# Minibinder substitutions against a single-stranded DNA-binding protein

The target is a single-stranded DNA-binding protein from Lactobacillales.

Target sequence: MMNNTNLIGRPTKDPILKNVNGNTVTSFTLAVKRKNKDKDGNHQSDFIQIVIWGKTAENFCKWARKGTLVSIEGSIRTRYYDSDQKQRVYVTEVLADSFAILEKKKETPDPLNTPIYDPFNIPPIPPDDYTM

Starting binder sequence: SLDEAMELMQDIMYDVLKMANNAESRKTVGRIAIRANKFINSGKLSEDTVKDIKKKIEGMSLSEIIDYFNKLFAELSQ

Modelled complex:
Amino acid sequence: MMNNTNLIGRPTKDPILKNVNGNTVTSFTLAVKRKNKDKDGNHQSDFIQIVIWGKTAENFCKWARKGTLVSIEGSIRTRYYDSDQKQRVYVTEVLADSFAILEKKKETPDPLNTPIYDPFNIPPIPPDDYTM
Amino acid sequence: SLDEAMELMQDIMYDVLKMANNAESRKTVGRIAIRANKFINSGKLSEDTVKDIKKKIEGMSLSEIIDYFNKLFAELSQ
């Protein structure tokens, strides 16, 4: 039997490590850009639920953040649960076996290098500059 | 150290990924990165060896780099 998937994408949120019944786990959504652009020239993304267990999850959360480019290898898993309205909800997710970080280590991802969107207006020139 | 080998391999694979211009080659690079991580984590690929890899792949084409890693992984699997 073969159930293997390989994805390259970016987490949409910082991965958070949790403990569930004594087992470490992280789950997050991976944004995977589609091959083709849409009508507006933008790439559409697929949003794929990823689950990682154990030591691999601990290592993933050590290296990856929101927006980190990662490679994921795992298997597609399905499950369901019954909602409060007694409807069966089906979930499809990737159970990751392995990952790799595909991004350079940033020496200084400090706040000063974080792009800050400037306001719409150019600041007014100082009053002294009006005196010719 | 293992963390230093990982960081350097991450830098290498980022640069190699930028050489990939289609989905299939990006997938191949991603799989190589995963295998390299497994060898680093198992202790079969040291930081010093990763430094040597960086030097050896300078100037190679993407296809040459892929062949280089596949040969390396075959050797490490013995």
């Amino acid at each position: 039997m073969m159930n293997n998937t390989n994805l390259i994408g970016r987490p949409t949120k910082d991965p958070i490590l949790k403990n569930v019944n004594g087992n470490t786990v992280t789950s997050f959504t991976l944004a995977v850009k589609r091959k083709n652009k849409d009508k507006d020239g933008n790439h559409q993304s697929d949003f794929i639920q990823i689950v990682i267990w154990g030591k691999t999850a601990e290592n993933f959360c050590k290296w990856a953040r929101k927006g980190t480019l990662v490679s994921i290898e795992g298997s597609i898993r399905t499950r369901y649960y019954d909602s409060d309205q007694k409807q069966r909800v089906y979930v499809t997710e990737v159970l990751a076996d392995s990952f790799a970080i595909l991004e350079k280590k940033k020496e200084t991802p400090d706040p000063l290098n974080t792009p800050i969107y400037d306001p719409f207006n150019i600041p007014p020139i100082p009053p002294d500059d009006y005196t010719m | 150290s293992l963390d230093e080998a990982m960081e350097l391999m991450q830098d290498i694979m980022y640069d190699v990924l930028k050489m990939a211009n289609n989905a299939e080659s990006r997938k191949t690079v991603g799989r190589i990165a995963i295998r390299a991580n497994k060898f680093i984590n198992s202790g079969k690929l040291s930081e010093d060896t990763v430094k040597d890899i960086k030097k050896k792949i300078e100037g190679m084409s993407l296809s040459e780099i892929i062949d280089y890693f596949n040969k390396l992984f075959a050797e490490l699997s013995q």

All structures and effects here are computed predictions, and none has been confirmed by experiment.

## 1. D3→P and L17→M

Q: Does the binder's D3→P, L17→M mutant lose predicted affinity against the baseline (the best design so far, here the starting one)?

A: Yes, a great deal. In helix 1, D3 forms a salt bridge with target K62 and rests against target W63. Proline keeps neither contact, and binder M6 and E7 also lose contacts. M17 meets target L102 just as leucine does, so proline is the likelier cause.

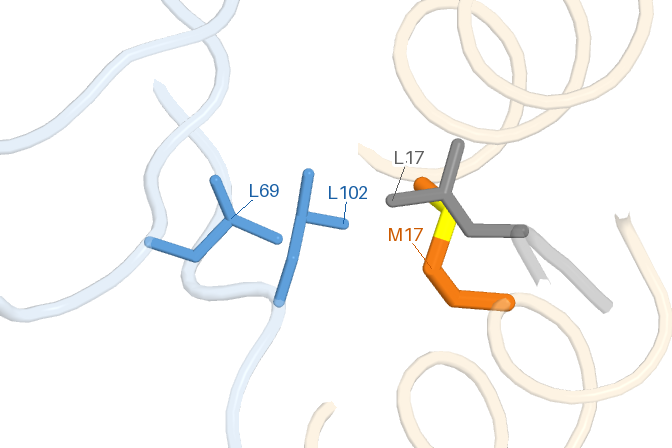
L17→M near target L69 and L102, with the old side chain gray, the new one orange and target residues blue. These views use one predicted model apiece and draw its polar contacts as dashes; only those that persist from model to model count as bonds in the text.

## 2. D11→S and Y14→H

Q: Would you rate D11→S with Y14→H as positive, negative or null for predicted affinity?

A: Positive, most likely, and both join the baseline. These helix 1 positions face a target loop. S11 trades a hydrogen bond to the backbone of target K105 for contact with K104. H14 gives up K104, stays against L102 and E103, and hydrogen-bonds to the L102 backbone. Binder K38 gains a hydrogen bond to target S98, while E7 and D15 lose their salt bridges. The smaller polar residues may fit the loop better, though neither is tested alone.

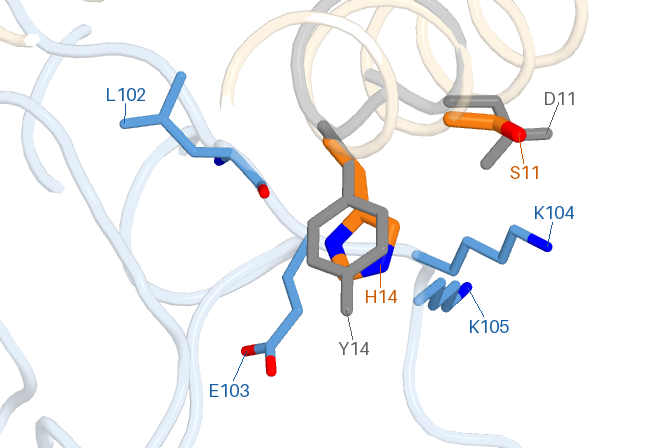
Y14→H and D11→S beside target L102, E103, K104 and K105.

## 3. Q10→L and S11→D

Q: What is your best estimate: does Q10→L with S11→D strengthen, weaken or preserve binding?

A: It weakens it sharply, by this estimate. In helix 1, L10 keeps glutamine's contacts with target W63 and I101 and adds E103 and K104, but the restored D11 only grazes K104. Binder K38 loses its hydrogen bond. Leucine may suit these charged neighbours poorly, or the reversal at 11 may be responsible.

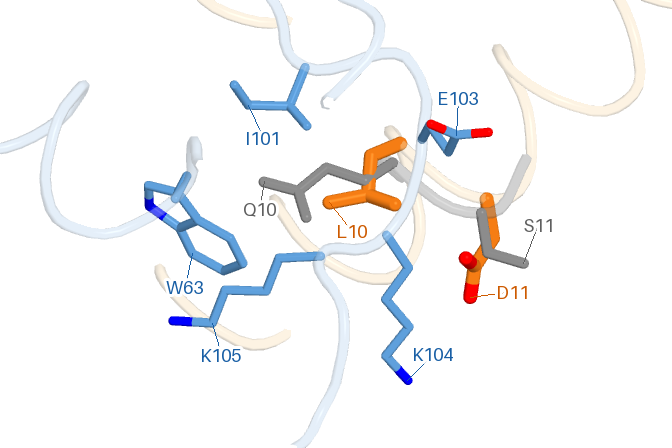
Q10→L and S11→D with target W63, I101, E103 and K104.

## 4. K38→N

Q: Does K38→N reduce predicted binding?

A: No, binding holds, and the baseline stays. The shorter asparagine in helix 2 loses lysine's hydrogen bond to S98 on a target strand, while binder E7 and D15 regain salt bridges to target K105 and K104. The S98 bond seems dispensable, or its loss is offset.

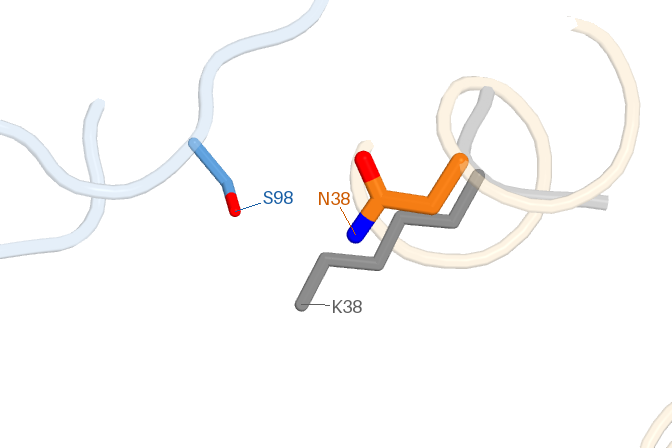
K38→N next to target S98.

## 5. M6→K and I34→L

Q: Does the M6→K, I34→L mutant lose predicted affinity?

A: Yes, affinity is lost. K6 in helix 1 still touches target W63, and L34 in helix 2 still covers target S71, E73, F99 and A100. Binder R31 leaves target N6, and K38 switches from target S98 to a salt bridge with E73. Either a charge beside W63 or leucine's different branching could spoil the fit.

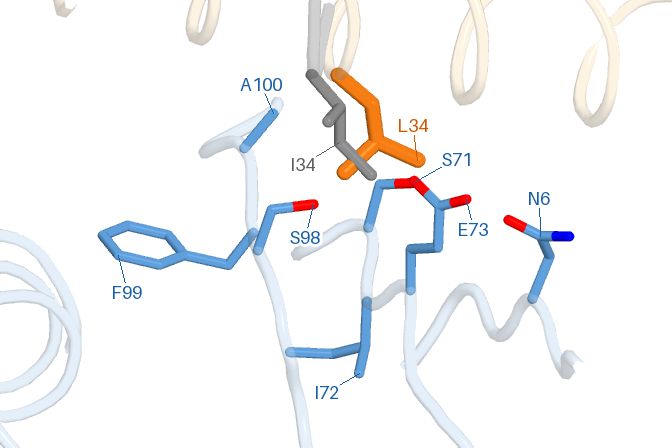
I34→L against target S71, E73, F99 and A100.

## 6. A33→P and K38→R

Q: Is A33→P with K38→R positive, negative or null for predicted affinity?

A: Strongly negative, most likely, and no reliable complex emerges. In the baseline's helix 2, A33 sits just within reach of target A100 and L102, and K38 bonds to target S98. Arginine keeps the charge, whereas proline disrupts a helix's backbone hydrogen bonds, making it the stronger suspect.

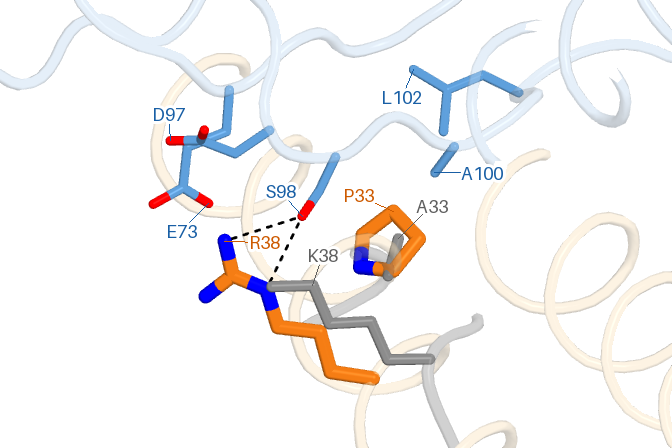
K38→R and A33→P near target S98, A100 and L102.

## 7. H14→I and R31→Q

Q: By your best estimate, does H14→I with R31→Q strengthen, weaken or preserve binding?

A: It weakens it, by this estimate. I14 lies along target L102 to K104, but its side chain cannot make histidine's hydrogen bond to the L102 backbone. In helix 2, Q31 loses arginine's contact with target N6. Either loss could contribute.

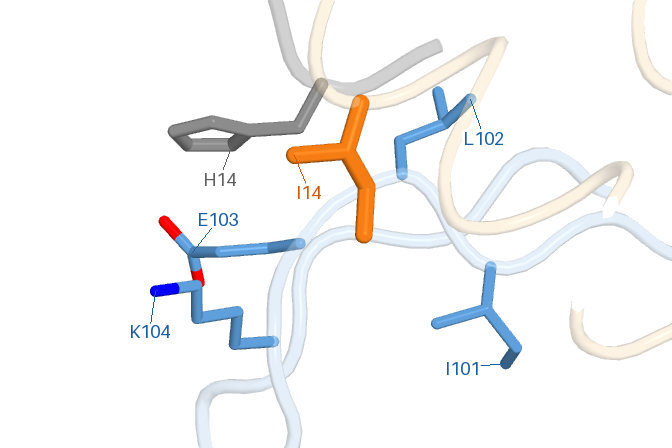
H14→I beside target L102, E103 and K104.

## 8. E7→F

Q: Does E7→F reduce predicted binding?

A: Yes, it reduces it. E7 in helix 1 rests against target W63, while phenylalanine touches K105 instead and does not pair with the tryptophan ring. Removing a negative charge near the target's lysines plausibly adds to the cost.

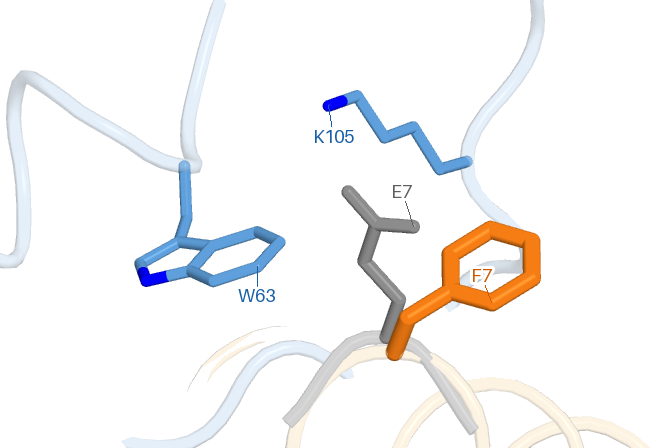
E7→F with target W63 and K105.

## 9. A33→K and N37→Y

Q: Does the A33→K, N37→Y mutant lose predicted affinity?

A: Yes, heavily, and its placement on the target becomes uncertain. In the baseline, A33 lies close to target A100 and L102, and N37, one helical turn later, hydrogen-bonds to the backbone of target F99. Both replacements are bulkier and may hold helix 2 away from that strand.

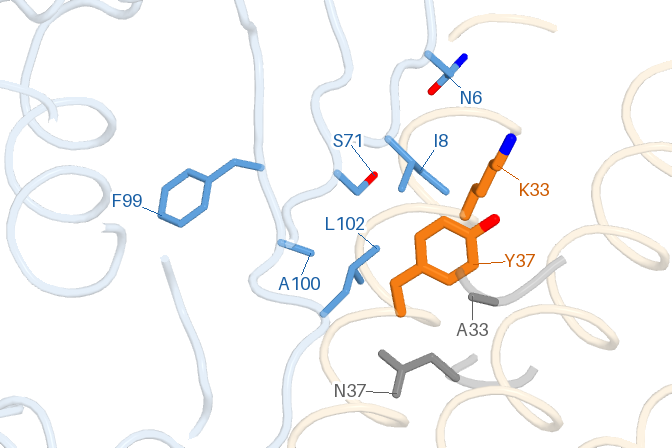
N37→Y and A33→K near target F99, A100 and L102.

## 10. K27→I and A33→V

Q: How would you rate K27→I with A33→V for predicted affinity: positive, negative or null?

A: Very negative, most likely. Both helix 2 positions gain contact: I27 meets target N6 and L7 where lysine only brushes I8, and V33 presses against target A100 and L102. Yet binder D3 loses target K62 and W63, and E7 also leaves W63. These β-branched residues, less suited to helices, may shift the binder at helix 1's expense.

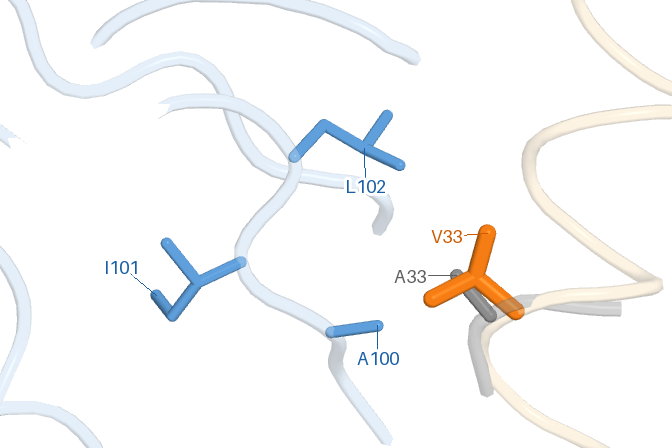
A33→V beside target A100, I101 and L102.

## 11. D3→L and K38→D

Q: Would you estimate that D3→L with K38→D strengthens, weakens or preserves binding?

A: It weakens it, by this estimate. L3 keeps contact with target W63 but cannot form the K62 salt bridge. D38 loses the bond to target S98 and brings a negative charge toward target E73. Since K38→N sheds the S98 bond harmlessly, the missing salt bridge or the charge reversal is a likelier explanation.

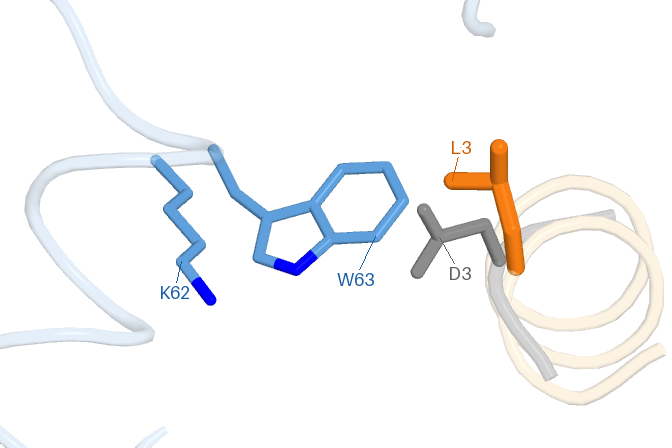
D3→L next to target K62 and W63.

## 12. M13→R

Q: Does M13→R reduce predicted binding?

A: Yes, severely, leaving no dependable binding arrangement. M13 in helix 1 makes only glancing contact with target L102, so lost contacts explain little. Arginine may put a charge in a hydrophobic pocket or disturb the binder's own core.

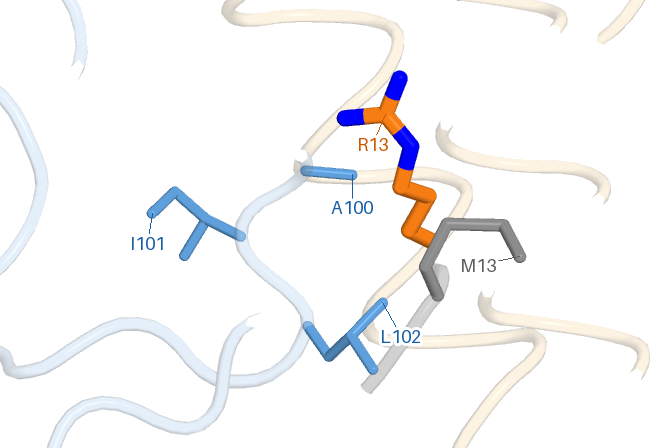
M13→R near target A100, I101 and L102.

## 13. K27→M

Q: Does the K27→M mutant lose predicted affinity?

A: No, it gains affinity and becomes the baseline. Where lysine scarcely reaches target I8, methionine settles against N6 and I8. Binder E7 also regains its salt bridge to target K105, and H14 touches K104. A flexible, uncharged chain probably suits the hydrophobic I8 better.

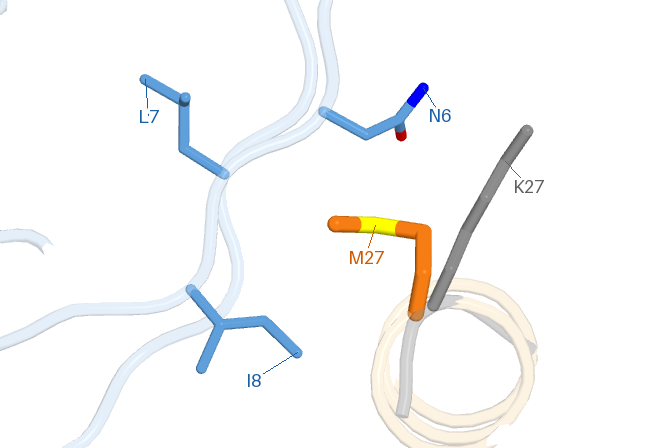
K27→M against target N6, L7 and I8.

## 14. S11→Q and M27→W

Q: Do you rate S11→Q with M27→W as positive, negative or null for predicted affinity?

A: Strongly negative, most likely. Q11 largely loses serine's contact with target K104, and W27 keeps target N6 but loses I8. The salt bridge from binder E7 to target K105 also disappears. Either larger side chain may be too bulky for its site.

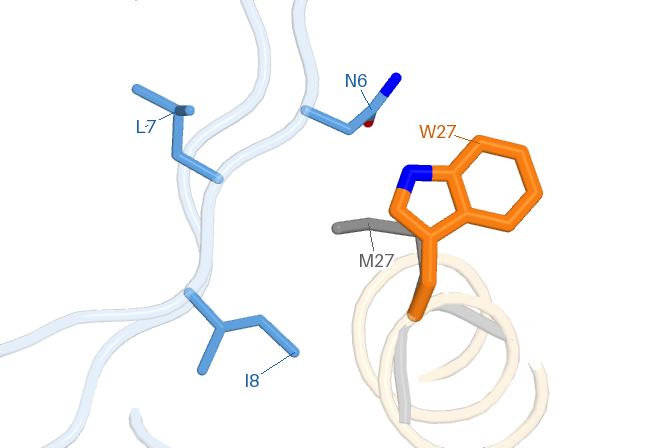
M27→W beside target N6, L7 and I8.

## 15. M6→W and R31→Q

Q: What is your best estimate for M6→W with R31→Q: stronger, weaker or preserved binding?

A: Preserved, by this estimate, so neither is kept. W6 retains target W63 and also reaches F99, while Q31 this time stays against target N6. Binder E7 loses its salt bridge and H14 its backbone hydrogen bond. Extra aromatic contact may offset those losses.

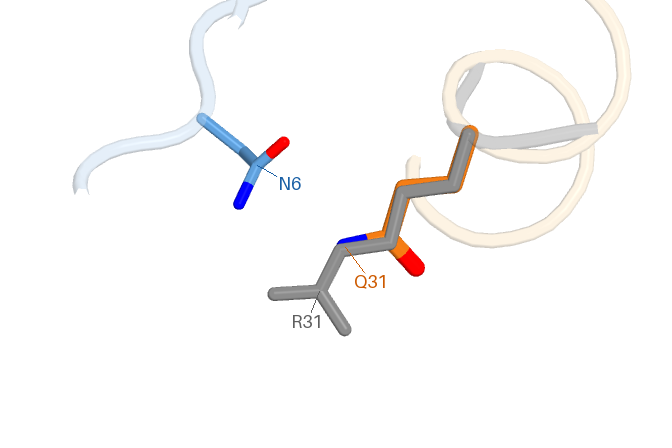
R31→Q next to target N6.

## 16. N37→T

Q: Does N37→T reduce predicted binding?

A: No, binding holds, and the baseline is unchanged. Threonine loses the hydrogen bond to the backbone of target F99 and only skims F99 and A100. That bond appears optional when the replacement is small and polar.

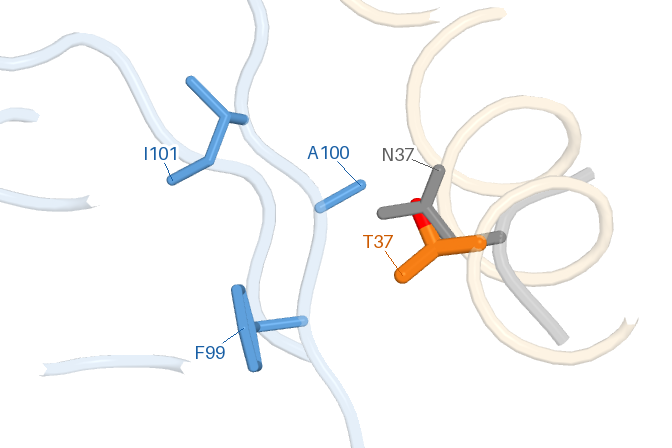
N37→T near target F99, A100 and I101.

## 17. D67→N

Q: Does the D67→N mutant lose predicted affinity?

A: No, affinity is preserved, and the baseline keeps D67. This position is in helix 4, where neither residue makes lasting contact with the target, which probably explains why its charge matters little.

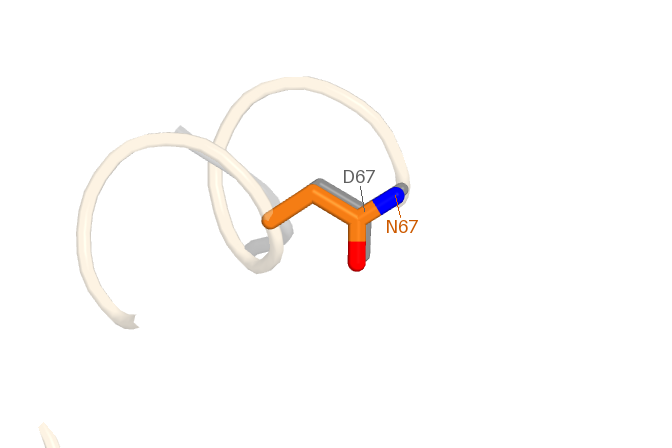
D67→N, with no target residue close enough to be drawn.

## 18. D15→R and A33→Q

Q: Is D15→R with A33→Q positive, negative or null for predicted affinity?

A: Very negative, most likely, with no trustworthy complex. D15 in helix 1 forms a salt bridge with target K104, which arginine would be expected to repel. Glutamine may crowd target A100 and L102, which A33 only just reaches. Their separate effects are unknown.

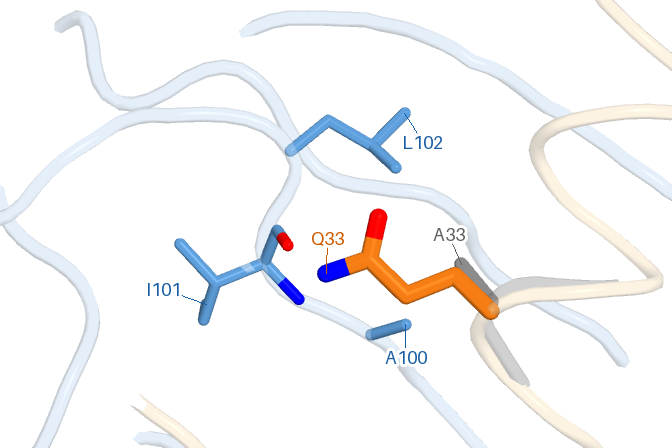
A33→Q near target A100, I101 and L102, with the mutant laid onto the earlier design's pose.

## What this target wants from a binder

The best design carries D11→S, Y14→H and K27→M. Its interface is modelled with confidence, and it is predicted to bind far better than the starting design.

Final binder sequence: SLDEAMELMQSIMHDVLKMANNAESRMTVGRIAIRANKFINSGKLSEDTVKDIKKKIEGMSLSEIIDYFNKLFAELSQ

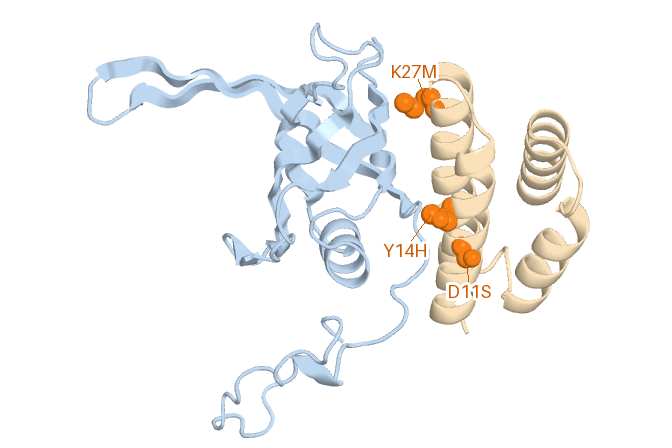
The final complex, with the target pale blue, the binder pale orange and side chains that differ from the start as orange spheres.

Along binder helix 1, the predictions favor acidic D3, E7 and D15 facing target K62, K105 and K104, with M6 and Q10 against target W63. They favor small S11 together with hydrogen-bonding H14 beside the target's L102–K105 loop, and hydrophobic M13 and L17 near L102.

Along helix 2, they favor flexible, nonpolar M27 against target N6 and I8. G30 bonds through its backbone to target S71, and hydrophobic I34 covers S71 to E73 and F99. Binder position 33 seems best left as alanine: every mutant that changes it fares far worse, although each carries a second substitution. Binder positions 37 and 38 tolerate threonine and asparagine, respectively.

The predictions argue against arginine at binder position 13 and phenylalanine at 7. Less directly, they disfavor proline in either helix, loss of the acids at 3 and 15, and branched or bulky residues at 27. Added contact alone is no guarantee of better predicted binding.